# Mutating a nanobody against the repressor RghR

The target is RghR, an HTH-type transcriptional repressor from Bacillota.

Target sequence: MSLGQAINKLAEEKNITKYRIAKNSGIPQTTLSEIASGKNLNPTIDTIEKIAKGIGVPVSELMKKAEELD

Starting nanobody, numbered sequentially along the chain: QVQLQESGGGLVQAGGSLRLSCAASGYTDSIYLTAWYRQAPGKEREFVAAISSDGSTLYADSVKGRFTISRDNAKNTVYLQMNSLKPEDTAVYYCAAIDTRVRRFRLYWGQGTQVTVSS

All structures and binding effects described here are computational predictions, not measurements.

1. Problem: Would S56I/F105V compromise the binder's predicted hold on the target? Solution: Yes, the modelled hold weakens. In the starting design, our first baseline, S56 in CDR2 rests against target I45, and F105 in CDR3 against target S2 and L3. The mutant cannot be placed reliably on the target, so its contacts are unknown, and neither mutation can be blamed alone.

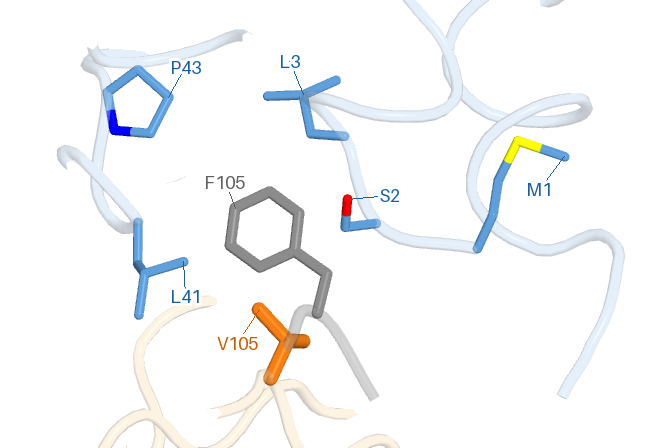
F105V near target M1, S2, L3, L41 and P43, with the mutant overlaid on the earlier pose (old side chain gray, new one orange, target residues blue). Each close-up shows one of several predicted models, with close polar atoms joined by dashes; some don't hold up in repeat predictions, and the text doesn't count them.

2. Problem: What's the verdict on S56G? Solution: Neutral, with predicted binding about the same. Removing this CDR2 side chain gives up most of the contact with target I45, while binder T100 gains a hydrogen bond to target N42. The serine's packing seems dispensable, and the baseline stays.

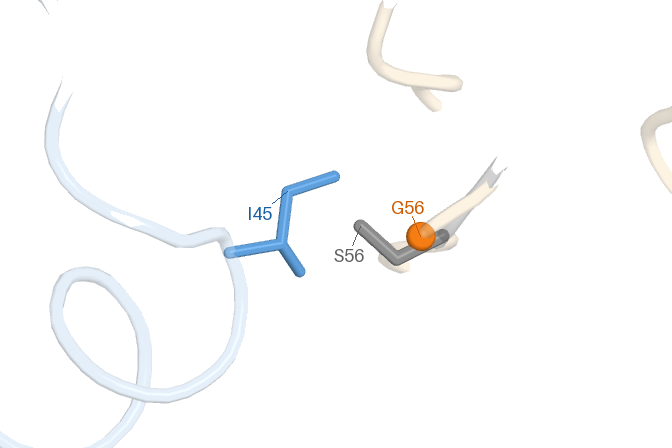
S56G beside target I45.

3. Problem: Could L58Q boost predicted affinity? Solution: No, it is expected to reduce binding. L58 in CDR2 nestles among target I45, E49, V59 and M63, a largely hydrophobic helical patch. Glutamine yields no trustworthy pose, plausibly because its polar amide is costly to bury there.

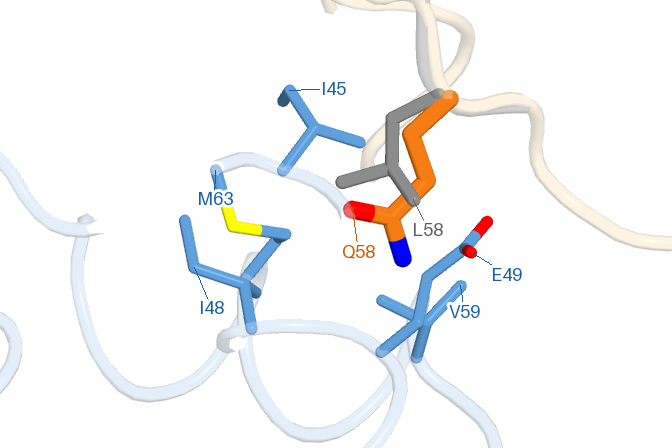
L58Q overlaid on the earlier pose, with target I45, I48, E49, V59 and M63.

4. Problem: Is Y32V expected to enhance or reduce affinity? Solution: It is expected to reduce it. Y32 in CDR1 lies against target loop residues N42 and P43 and hydrogen-bonds to the P43 backbone. Valine has neither the reach nor the hydroxyl, which may be why the mutant's placement is uncertain.

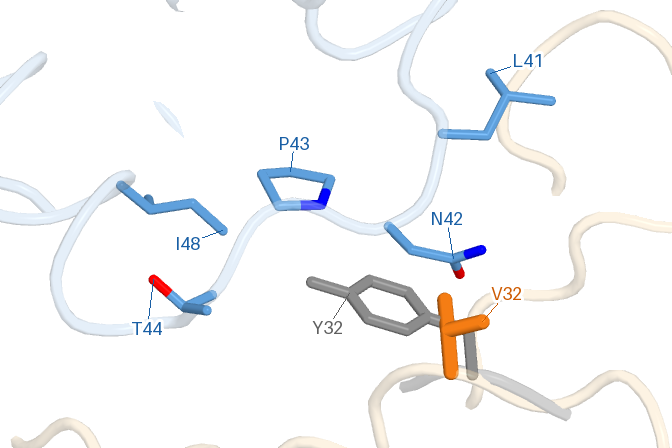
Y32V with target L41, N42, P43, T44 and I48.

5. Problem: Could L107Y weaken the modelled interaction? Solution: Unlikely; it is predicted to strengthen it greatly. The CDR3 leucine contacts target E67, whereas tyrosine reaches both E67 and D70. Binder R104 also comes to rest on target M1. A broad ring with a polar tip probably suits this acidic end of the target better. This mutant becomes the baseline.

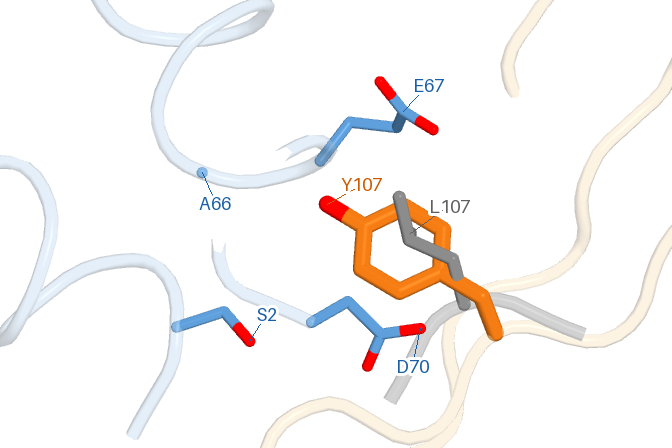
L107Y with target S2, A66, E67 and D70.

6. Problem: Would Y59H/F105S loosen the binder's predicted grip? Solution: Unlikely; the modelled grip becomes much tighter. Binder position 59, in CDR2, only grazes target V59 before and after. Position 105 trades packing against target S2, L3 and L41 for a hydrogen bond to D70. Nearby, the binder's T100 backbone bonds to target N42, its V102 meets target L41, and its R106 bonds to the L41 backbone. Binder S56 and R104 lose their contacts with target I45 and M1, respectively. Removing the bulky ring may let CDR3 settle along the target loop, though neither mutation is tested alone. Both join L107Y in the baseline.

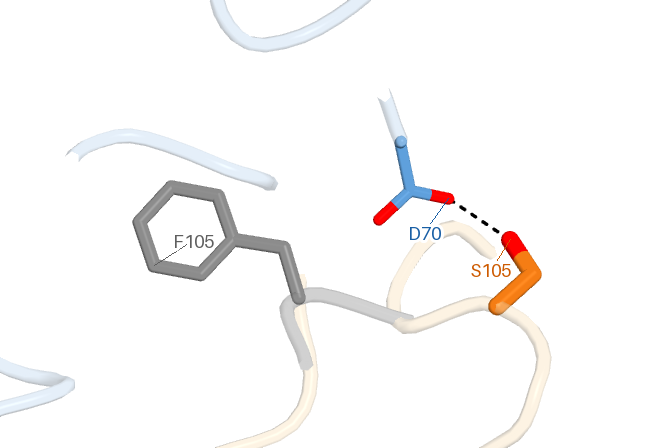
F105S and target D70, with the old binder overlaid on the new pose.

7. Problem: What's the verdict on D99R? Solution: Unfavourable, with weaker predicted binding. D99 in CDR3 merely brushes target N42, and arginine finds no lasting partner. The losses lie next door: binder T100's backbone bond to target N42, binder V102's packing against target L41, and binder S105's bond to target D70. T100 makes other contacts with L41 and N42, apparently without compensating. The aspartate may help shape CDR3.

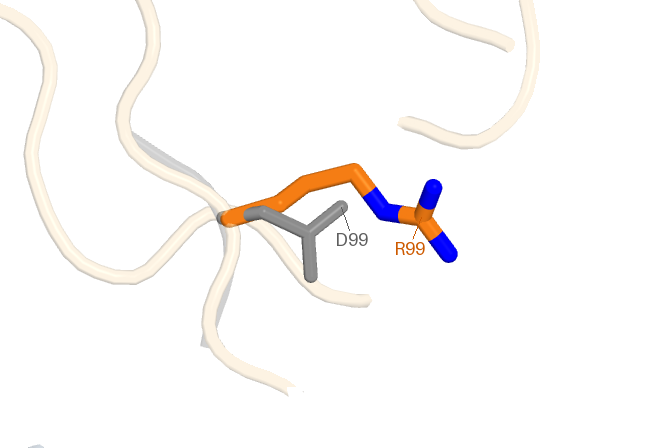
D99R, with no target residue near enough to draw.

8. Problem: Could D99S raise predicted affinity? Solution: No, computed binding drops. Serine also makes no consistent target contact, and the same interactions of binder T100, V102 and S105 disappear. Binder T100 again finds alternatives, and S56 regains target I45. Since a small neutral residue and a large positive one both fall short, the likely cause is losing the aspartate itself.

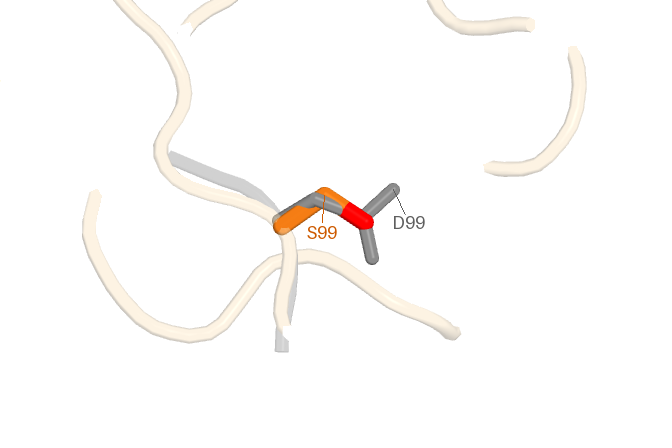
D99S, with no target residue within drawing range.

9. Problem: Is Y107N expected to be affinity-enhancing or affinity-reducing? Solution: It is expected to be strongly reducing. In the baseline, Y107 lies across target M1, E67 and D70. Asparagine still touches M1 and hydrogen-bonds to its backbone and to E67, but the packing against E67 and D70 goes, as do the baseline contacts of binder T100, V102 and S105. New hydrogen bonds seem a poor substitute for the ring's surface.

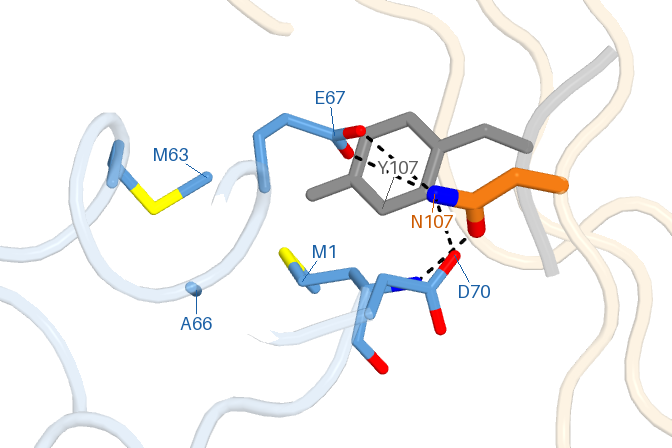
Y107N with target M1, M63, A66, E67 and D70.

10. Problem: Could R106H weaken the modelled interaction? Solution: Yes, it is predicted to. R106 in CDR3 leans on target M1, hydrogen-bonds to target N42 and the L41 backbone, and uses its own backbone to bond to target D70. Histidine only skims D70, probably being too short to bridge these sites. Binder V102 also leaves target L41, and binder T100 rearranges its contacts.

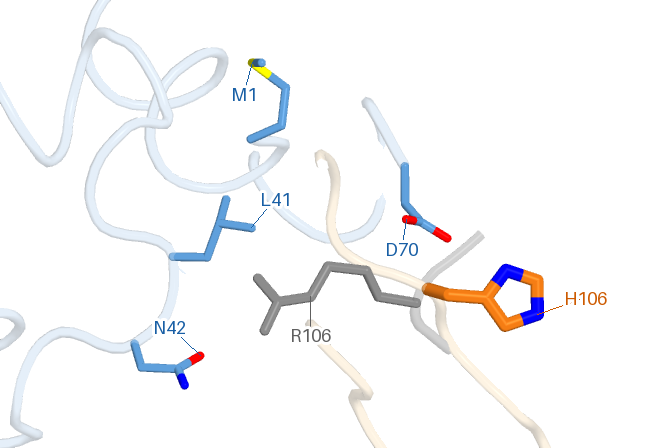
R106H with target M1, L41, N42 and D70.

11. Problem: Would L58F/I98R compromise the predicted hold? Solution: Yes, the computed hold suffers badly. Binder L58 occupies the patch around target I45 and M63, while I98 in CDR3 touches target M1. No reliable complex emerges for the mutant. Phenylalanine may crowd the patch, or arginine may put a charge in a nonpolar spot, but the effects cannot be separated.

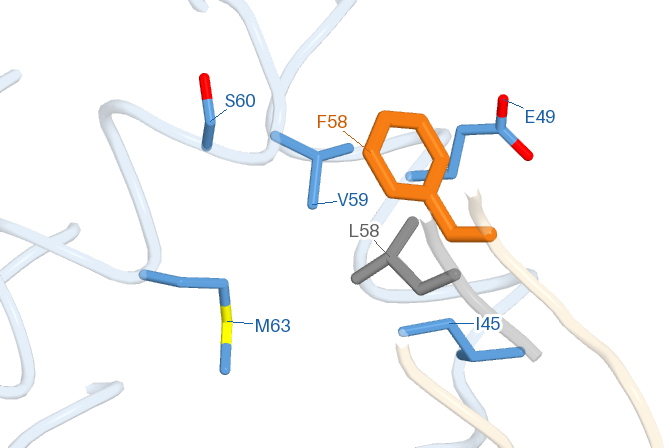
L58F with target I45, E49, V59, S60 and M63.

12. Problem: What's the verdict on S105R? Solution: Neutral; predicted binding hardly moves. Arginine gives up serine's hydrogen bond to target D70, but the backbone of binder Y107 picks one up, and binder R106 adds packing against target L41. The serine's bond therefore looks replaceable. The baseline keeps S105.

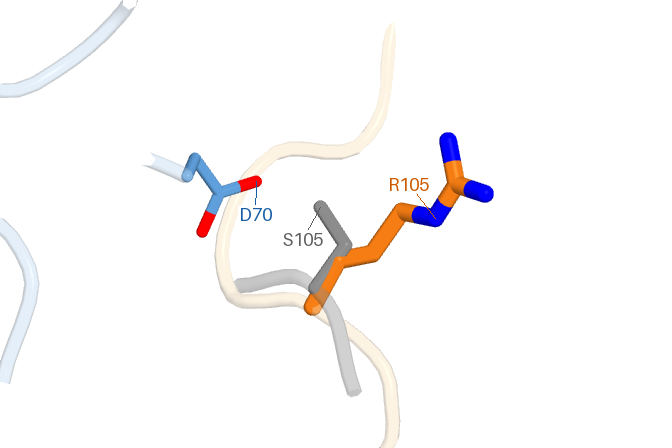
S105R beside target D70.

13. Problem: Could R106Y boost predicted affinity? Solution: No, it is expected to lower it. Tyrosine sustains none of arginine's contacts with target M1, L41, N42 and D70. Binder V102 and S105 lose their partners too, and T100 changes how it meets the target loop. Together with R106H, this suggests that a ring cannot replace arginine's flexible reach and hydrogen-bond donors.

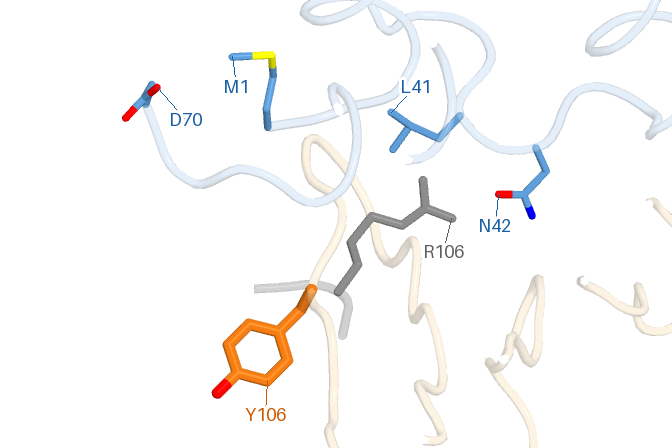
R106Y with target M1, L41, N42 and D70.

14. Problem: Is Y32D/T57R expected to enhance or reduce affinity? Solution: A large reduction is expected. The binder adopts a different pose, in which D32 retains none of tyrosine's contacts with target M1, N42 and P43. Position 57 in CDR2, formerly just within reach of target I45, now forms a salt bridge and a backbone hydrogen bond with target E67. Losing the tyrosine is a plausible cause given Y32V, but T57R may contribute.

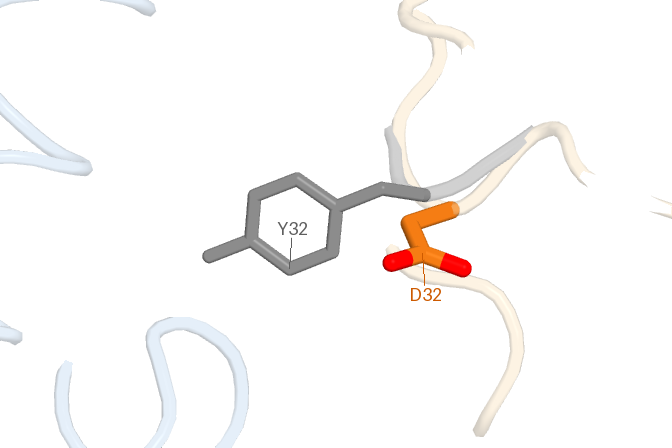
Y32D, with the old binder overlaid on the new pose and no target residue close enough to draw.

15. Problem: Could L58H/S105Y weaken the modelled interaction? Solution: Yes, predicted binding falls sharply. The mutations replace the leucine on the target's hydrophobic patch and the serine bonded to target D70, and the resulting pose is too uncertain to read. Earlier mutants make the more polar residue at 58 the likelier culprit, although this pair does not isolate it.

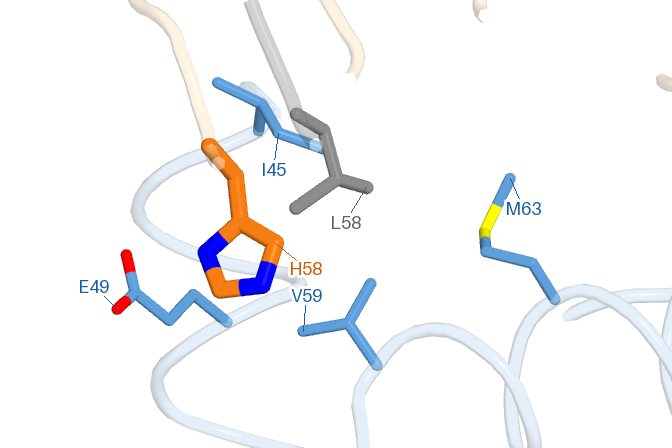
L58H with target I45, E49, V59 and M63.

16. Problem: Would L58K compromise the binder's predicted hold? Solution: Yes, the modelled hold is far weaker. Lysine could in principle pair with target E49, but leucine's other target neighbours, I45, V59 and M63, are nonpolar. No dependable binding mode appears, consistent with a heavy penalty for burying a charge among them.

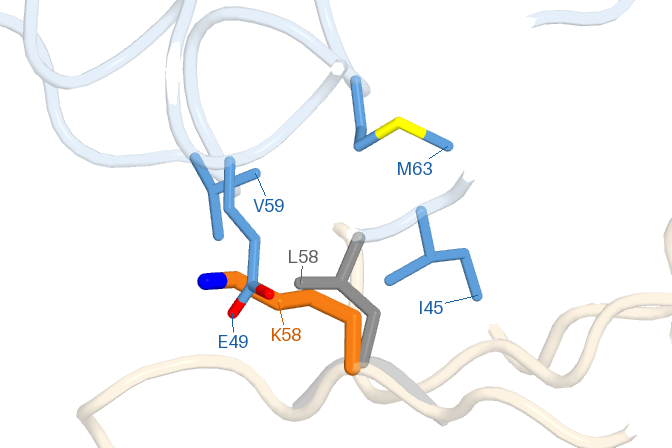
L58K overlaid on the earlier pose, with target I45, E49, V59 and M63.

The best design overall is mutant 6, which carries Y59H/F105S/L107Y. It is predicted to bind far better than the start, and its interface is modelled with confidence.

Final sequence: QVQLQESGGGLVQAGGSLRLSCAASGYTDSIYLTAWYRQAPGKEREFVAAISSDGSTLHADSVKGRFTISRDNAKNTVYLQMNSLKPEDTAVYYCAAIDTRVRRSRYYWGQGTQVTVSS

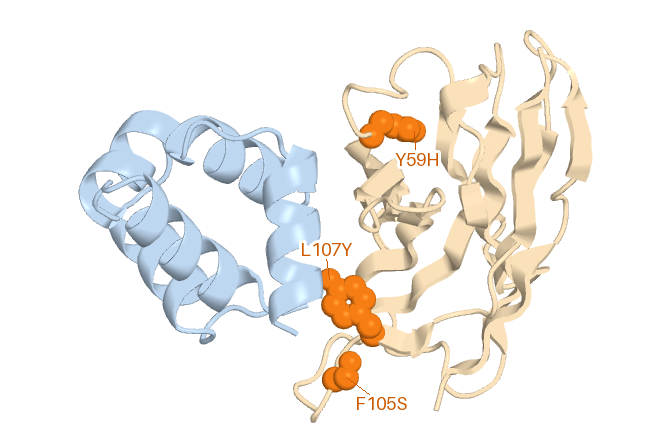
The final complex, with the target pale blue, the binder pale orange and side chains that differ from the start as orange spheres.

So what does RghR want from a binder? The predictions favour leucine at binder position 58 against the target's I45, V59 and M63 patch, and tyrosine at 32 against its N42 and P43 loop. In CDR3, they favour tyrosine at 107 across target M1, E67 and D70, and arginine at 106 linking that region to target L41 and N42. Aspartate is preferred at 99, perhaps for loop shape. Framework residues Y37, E44, R45, F47 and W109 also meet the target's helical surface from S60 to E67, though no mutant tests them.

There is room to vary binder position 56, which tolerates glycine in the starting design, and 105, where serine and arginine fare alike. The predictions argue against polar or charged residues at 58, smaller replacements for the tyrosines at 32 and 107, rings at 106, and changing D99 just because it makes little contact with the target.